Antibody Fv design against a MarR-type helix-turn-helix protein

The starting design is an antibody Fv that sits on a helix and the neighbouring strands of an HTH marR-type domain-containing protein from Gammaproteobacteria. All structures here are computed, and every statement about binding is a prediction drawn from a modelled interface, not a measurement. Residues are numbered sequentially along each chain, without an antibody numbering scheme.

Target sequence: MSSTPMPDSISKQFGYILKRAQQSLRTKMDLALKSNDLTMPQYAVLSAVEFSPGCSNADLAKAAFVSPQTMQAIITTMEKRGLLVRSADPKHGRRLITQITDLGEKTKALADETVLKIEANMIASLSKEQVDQATQTLLTCIENLTEN

Starting design: VH: EVQLQESGPSLVKPSQTLSLTCSVTGDSNKHSYQSWIRKFPGNKLEYMGYISYKGSTDYHPSLKSRISITRDTSKNQYYLQLNSVTTEDTATYYCARRLNRYWGQGTSVTVSS VL: DIVLTQSPATLSVTPGDSVSLSCRASQSVRSLLHWYQQKSHESPRLLIKYGRKSISGIPSRFSGSGSGTDFTLSINSVETEDFGMYFCQQVVDDPNTFGGGTKLEIK

Backbone model:
Amino acid sequence: MSSTPMPDSISKQFGYILKRAQQSLRTKMDLALKSNDLTMPQYAVLSAVEFSPGCSNADLAKAAFVSPQTMQAIITTMEKRGLLVRSADPKHGRRLITQITDLGEKTKALADETVLKIEANMIASLSKEQVDQATQTLLTCIENLTEN
Amino acid sequence: EVQLQESGPSLVKPSQTLSLTCSVTGDSNKHSYQSWIRKFPGNKLEYMGYISYKGSTDYHPSLKSRISITRDTSKNQYYLQLNSVTTEDTATYYCARRLNRYWGQGTSVTVSS
Amino acid sequence: DIVLTQSPATLSVTPGDSVSLSCRASQSVRSLLHWYQQKSHESPRLLIKYGRKSISGIPSRFSGSGSGTDFTLSINSVETEDFGMYFCQQVVDDPNTFGGGTKLEIK
């Protein structure tokens, strides 16, 4: 979306431009990850499960920025595809933990390649200093919005 | 910790079937692929194939007509069967698990008259 | 089949040297390449997965780089226990072929 029916007082606000940047990244990620047969939330789940094997589904939902209901659907779909498996938590016998399979690890490794290309393209014309400054600006914005 | 151990005959005659067993202990992740790899004299490694936790197999194309990888999940054992062996099958045979992170000690097999 | 060519075939070094081992693929394997070490009378040991990803319990002096067709295993400050054979393996396509190996030996 290169234009919108919005007045300049809104379309030039920092928050609106941030939303547009995020939407552009997400659109590119979703399209590119289709070649890996993944959605962006599925990629996030694979990444979280690989990093924290055996963590709870609630923790995974937080890490992937999805609701608990969405997380259950993702895990079910990915288990049917052989990318994840659920097993009894040896420490909490009434709950399930999610683990990545060998196929899941391979699928994630291919998807990492795709994600890294999208990230590299997004910042291709920027210097390291510009990226670092932008990162600090965004972190400051996040801190300002989480302060009481 | 995960431990793997191969067992089977060290000498097999040409045209016979080579049968090896891989016993796995200490692995709480029941969803790993189990593979067989062999090392020929001269340090050449060959990936022979795998069996998935769901029981599906995939084999090296040159071996497809004579290889079988099977399992008994109740014993946590995995089996290699290689039919119609020749002297070219003389090698050290390894089983491996979790994307070849864990390997058995290997078992030397000689195919000779 | 994807052919992996490792070079050099033999590399003679003194402990403390830093070295690089090469693995070249006949076609792109993207990032799907593993590195193994095999010492005399031992099983292979996985050192690096997927081109550059570390393995728990492997000394940090081992690192991997590259993608596509050209891959490098680097050993920063070789130690006496590092001598032995080193193999690469591609896992992009069946059969998952290995390279011919590089022998790292004491000078």

The heavy chain covers the start of the target helix, at Asp102 and Glu105, and reaches across to target Val85 and Thr101. The light chain follows the helix from Glu105 to Glu113, lying against Lys106, Ala109 and Leu110. Light Lys49, Lys53 and Arg30 form salt bridges with target Glu105, Asp112 and Glu113, respectively. Each mutant is made from the best design so far and compared with it.

The first mutant is heavy Leu99Tyr, in CDR-H3, where the leucine rests against target Asp102 and Glu105. Predicted binding is about the same, and leucine stays. The tyrosine touches only Asp102, so the larger ring seems to be tolerated without adding anything.

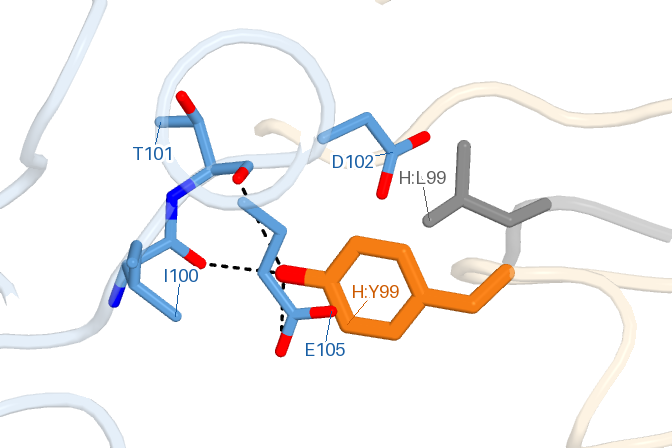
Heavy Leu99Tyr beside target Asp102 and Glu105, with the old side chain in gray, the new one in orange and target residues in blue. Here and below, any dashes link polar atoms that lie close in one sampled model; the text counts only contacts that most of the models share.

Heavy Tyr33Asp changes a CDR-H1 residue that lies against target Asp102 and hydrogen bonds to it through its backbone. The mutation is predicted to strengthen binding and is carried forward. The contacts do not explain the gain: the aspartate puts a like charge beside Asp102, and the salt bridge from light Arg30 to target Glu113 disappears.

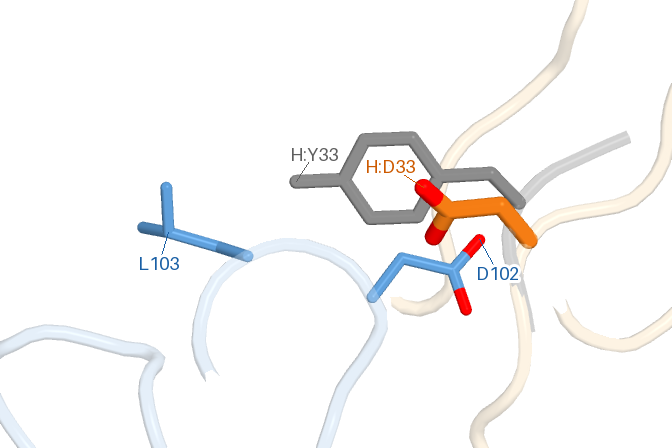
Heavy Tyr33Asp with target Asp102 and Leu103.

Light Ser31Tyr, in CDR-L1, replaces a serine that hydrogen bonds to target Glu113 through both backbone and side chain. Predicted binding is weaker, so serine is retained. The tyrosine still touches Glu113 but makes neither bond, although light Arg30 regains its salt bridge. The ring may be too bulky for this close approach to the helix.

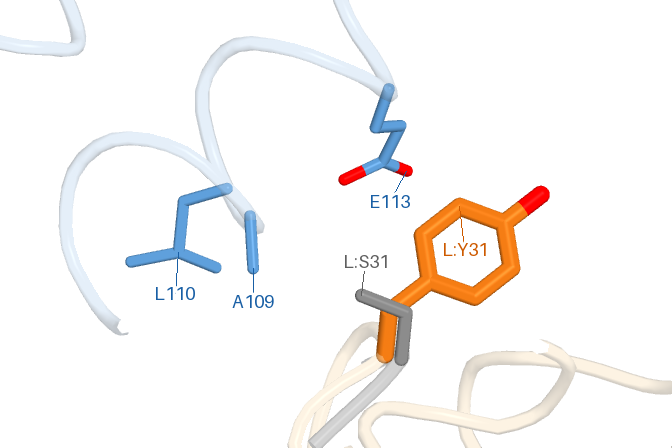
Light Ser31Tyr with target Ala109, Leu110 and Glu113.

The next mutant combines heavy Asp33Asn with light Tyr50Gly. The aspartate sits against target Asp102, while the CDR-L2 tyrosine covers target Glu105, Lys106 and Ala109. Together they are predicted to weaken binding greatly, and both are dropped. The model cannot place this Fv reliably, so new contacts cannot be read. Removing the ring from the helix is a plausible cause, but the two effects cannot be separated.

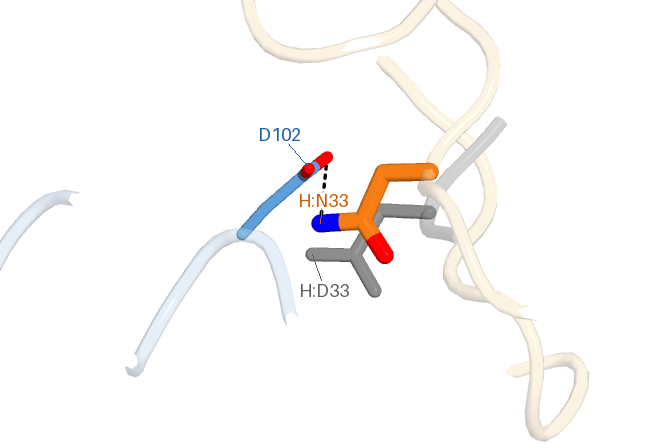
Heavy Asp33Asn, one of the paired mutations, with target Asp102.

Heavy His31Thr alters the CDR-H1 residue that leans on target Val85. Predicted binding barely moves, and histidine remains. Threonine keeps that contact, reaches target Thr101 and hydrogen bonds to the backbone of Ile100. Light Ser31 meanwhile loses its side-chain bond to target Glu113, which may offset the additions.

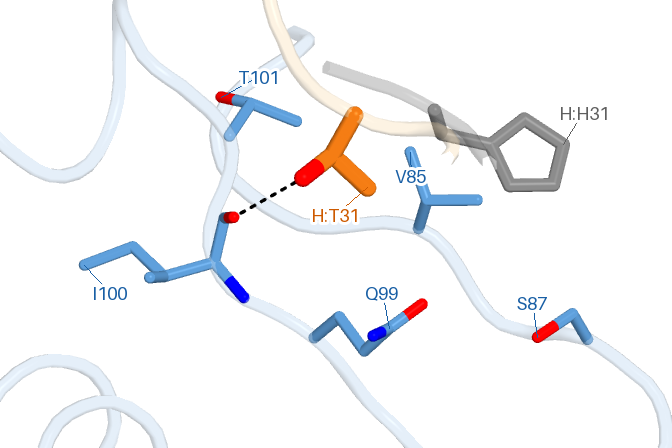
Heavy His31Thr with target Val85, Ile100 and Thr101.

Light Arg30Val and light Leu32Glu together change CDR-L1 residues that both touch target Leu110. Predicted binding is much weaker, and neither is kept. Both new side chains still meet Leu110, and the valine also touches target Glu113. Light Arg52 gains a salt bridge to Glu113 as light Ser31 loses a hydrogen bond to it. Trading a positive charge for a negative one beside a leucine and an acidic helix is probably costly, though neither mutation is tested alone.

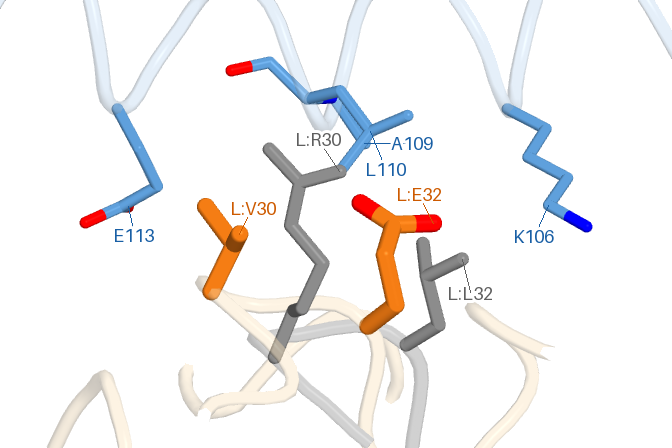
Light Arg30Val and Leu32Glu with target Lys106, Leu110 and Glu113.

Light Tyr50Asn replaces the ring lying over target Glu105, Lys106 and Ala109. This is predicted to weaken binding, so tyrosine stays. Asparagine reaches only Ala109, which suggests that a short polar side chain covers too little of the helix.

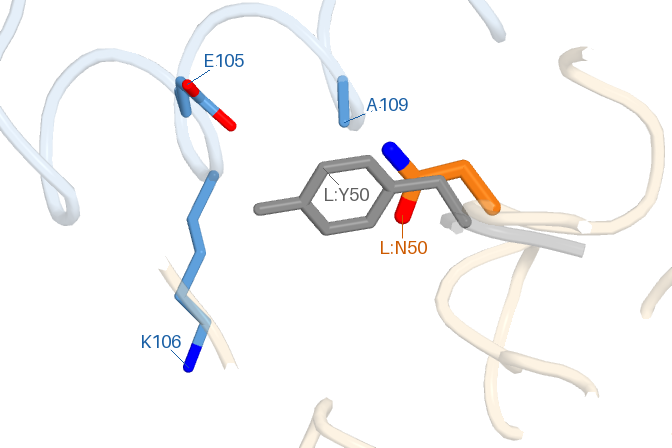
Light Tyr50Asn with target Glu105, Lys106 and Ala109.

Light Lys53Arg is paired with light Val91Leu. The CDR-L2 lysine forms a salt bridge with target Asp112 close to target Lys108, and the CDR-L3 valine uses its backbone to hydrogen bond to target Lys106. Predicted binding is stronger, and this becomes the best design so far. Both new residues preserve those contacts. Elsewhere, heavy Asn29 bonds to the backbone of target Ile100, light Leu32 meets Lys106, and light Arg52 pairs with target Glu113 while light Ser31 loses its side-chain bond there. The Fv may be seated a little differently, but neither mutation can be credited alone.

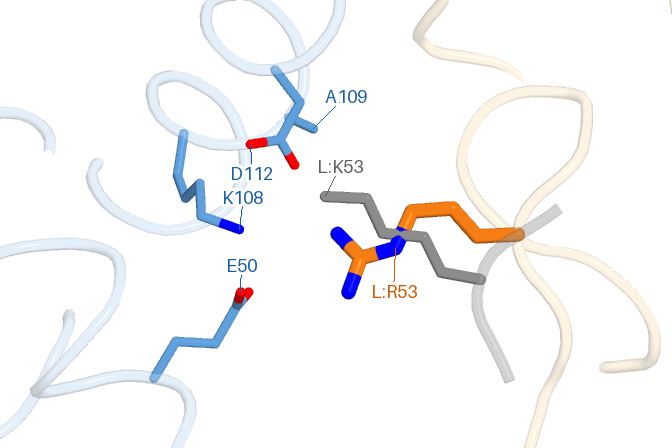
Light Lys53Arg, one of the paired mutations, with target Lys108, Ala109 and Asp112.

Light Tyr50Met changes a tyrosine that now hydrogen bonds to target Glu105 and lies against it and Ala109. There is no clear change in predicted binding, and the mutation is not adopted. Methionine gives up the bond but covers target Lys106 and Ala109. Given the asparagine result, a large, mostly nonpolar side chain seems to matter more than the hydroxyl.

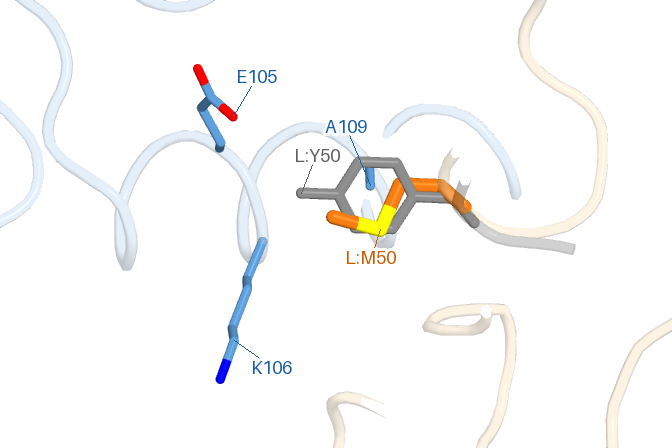
Light Tyr50Met with target Glu105, Lys106 and Ala109.

Heavy Leu99Asp replaces a leucine now nestled against target Asp102, Glu105 and Lys106. It is predicted to weaken binding sharply and is discarded. The aspartate only grazes Asp102, and hydrogen bonds from light Tyr50 to target Glu105 and from heavy Ser28 to target Gln99 are lost, though light Lys49 gains a salt bridge to Glu105. Unlike leucine or tyrosine, a short acid probably both underfills the space and repels the target's carboxylates.

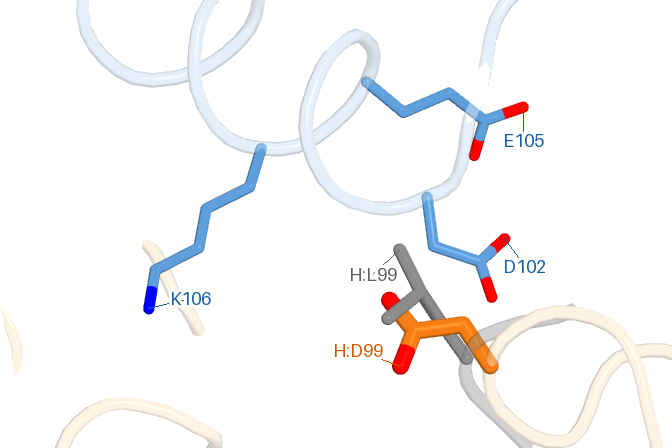
Heavy Leu99Asp with target Asp102, Glu105 and Lys106.

Heavy His31Thr is tried on the updated design, where the histidine still rests on target Val85. Predicted binding is essentially unchanged, so histidine is kept. Threonine adds contact with target Gln99 and Thr101 and bonds to the Ile100 backbone. Heavy Ser28 and Asn29 lose their bonds to this strand, so the loop appears to exchange one hold for another.

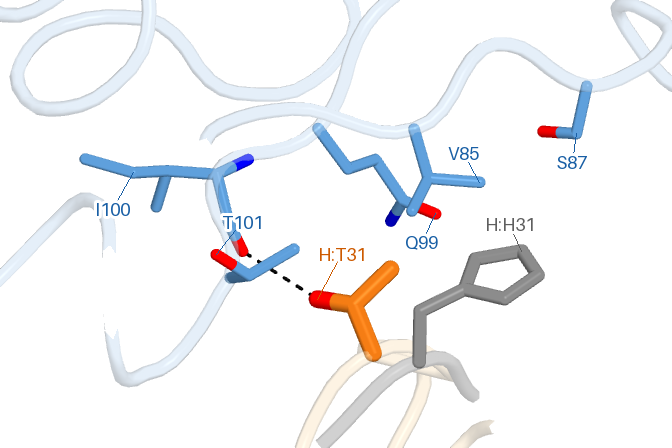
Heavy His31Thr with target Val85, Gln99, Ile100 and Thr101.

Heavy Arg98Leu changes a CDR-H3 residue that only brushes target Asp102. Predicted binding is weaker, and arginine stays. Leucine is just as peripheral, while heavy Ser32 gains a hydrogen bond to Asp102 and light Leu32 loses contact with target Lys106. These small shifts offer no clear explanation.

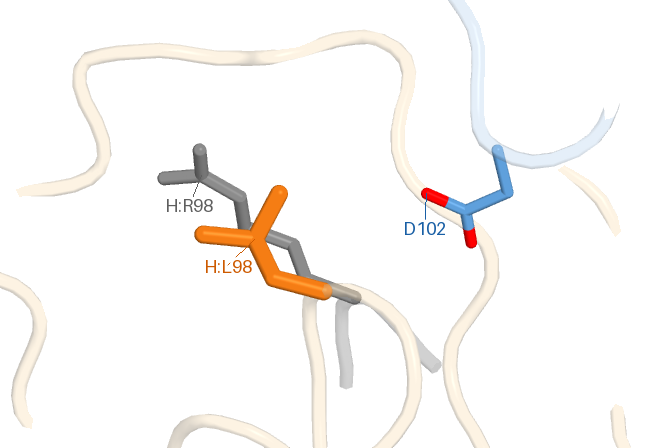
Heavy Arg98Leu with target Asp102.

Heavy Ser32Arg replaces a CDR-H1 serine that scarcely reaches target Asp102. The mutation is predicted to strengthen binding and joins the best design so far. Arginine lies along target Thr101, hydrogen bonds to the Ile100 backbone and forms salt bridges with Asp102 and Glu105. Heavy Ser28 and Asn29 release the strand, while heavy His31 gains contact with target Gln99 and light Arg53 with target Ala109. The gain likely comes from a long, positive side chain reaching acids that serine could hardly engage.

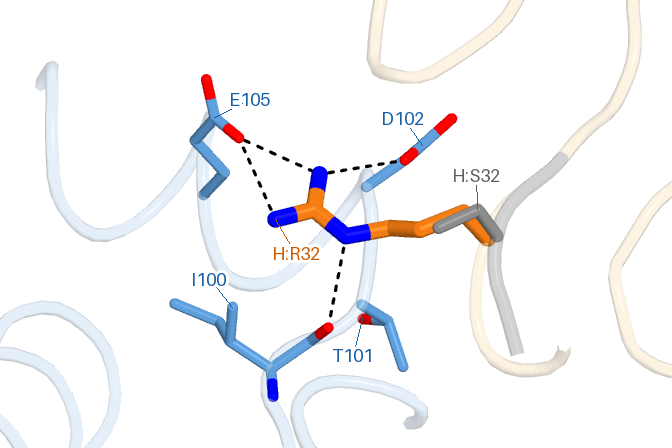
Heavy Ser32Arg with target Ile100, Thr101, Asp102 and Glu105.

Heavy His31Thr is then tested beside the new arginine. Here the histidine touches target Val85 and Gln99 and hydrogen bonds to Gln99 and the Ile100 backbone. Predicted binding holds level, and histidine is retained. Threonine keeps the Val85 contact and the Ile100 bond, while heavy Asn29 takes up contact with Gln99. Either residue seems able to serve this strand.

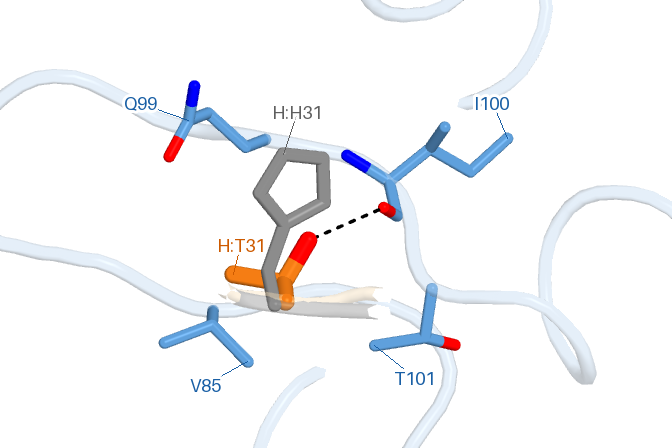
Heavy His31Thr with target Val85, Gln99 and Ile100.

Heavy Arg98Ala shortens the side chain that skims target Asp102. Predicted binding is much the same, so the mutation is not carried forward. Alanine also makes little contact, while heavy Arg32 and Leu99 engage Asp102 more closely and Arg32 loses its bond to target Ile100. The charge at heavy 98 seems dispensable in this design. Leucine was tested before heavy Arg32 was present, so its penalty could reflect either its shape or that different setting.

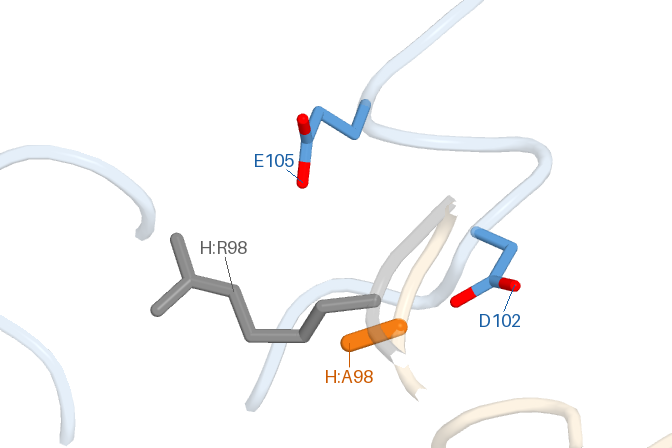
Heavy Arg98Ala with target Asp102 and Glu105.

The best design overall carries heavy Ser32Arg and Tyr33Asp with light Lys53Arg and Val91Leu. Its predicted binding is much stronger than that of the starting design, and its interface is modelled with confidence.

Final design: VH: EVQLQESGPSLVKPSQTLSLTCSVTGDSNKHRDQSWIRKFPGNKLEYMGYISYKGSTDYHPSLKSRISITRDTSKNQYYLQLNSVTTEDTATYYCARRLNRYWGQGTSVTVSS VL: DIVLTQSPATLSVTPGDSVSLSCRASQSVRSLLHWYQQKSHESPRLLIKYGRRSISGIPSRFSGSGSGTDFTLSINSVETEDFGMYFCQQLVDDPNTFGGGTKLEIK

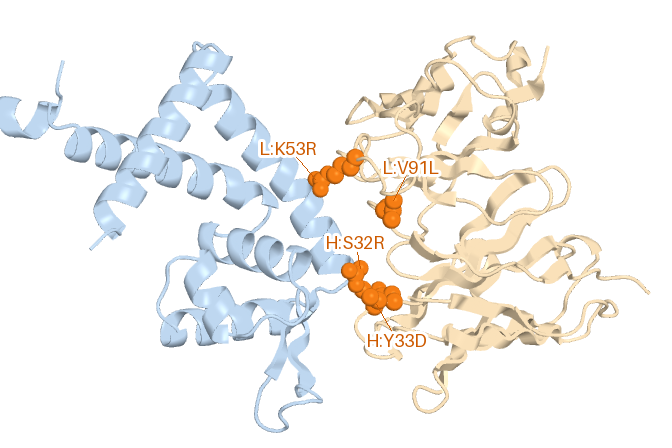
The whole final complex, with the target in pale blue, the binder in pale orange and side chains that differ from the start as orange spheres.

Against this target, the predictions favor long, positive side chains at the acidic ends of the contacted helix: heavy Arg32 at target Asp102 and Glu105, and light Arg53 at target Asp112 and Glu113. The latter is supported only together with light Leu91, whose backbone bonds to target Lys106. Between them, the predictions favor sizeable, mostly nonpolar residues: leucine or tyrosine at heavy 99, and tyrosine or methionine at light 50 over target Ala109. Light Arg30 and Leu32 are best kept against target Leu110, and serine is preferred to tyrosine at light 31. On the strands, histidine or threonine at heavy 31 serves target Val85 and Ile100, with heavy Tyr53 covering Val85 and Thr101.

The changes to avoid are an acid at heavy 99, a short side chain at light 50, a bulky ring at light 31, leucine at heavy 98, and the valine and glutamate pair at light 30 and 32. Charge alone is an incomplete guide, since the predictions favor aspartate over tyrosine at heavy 33 even beside target Asp102.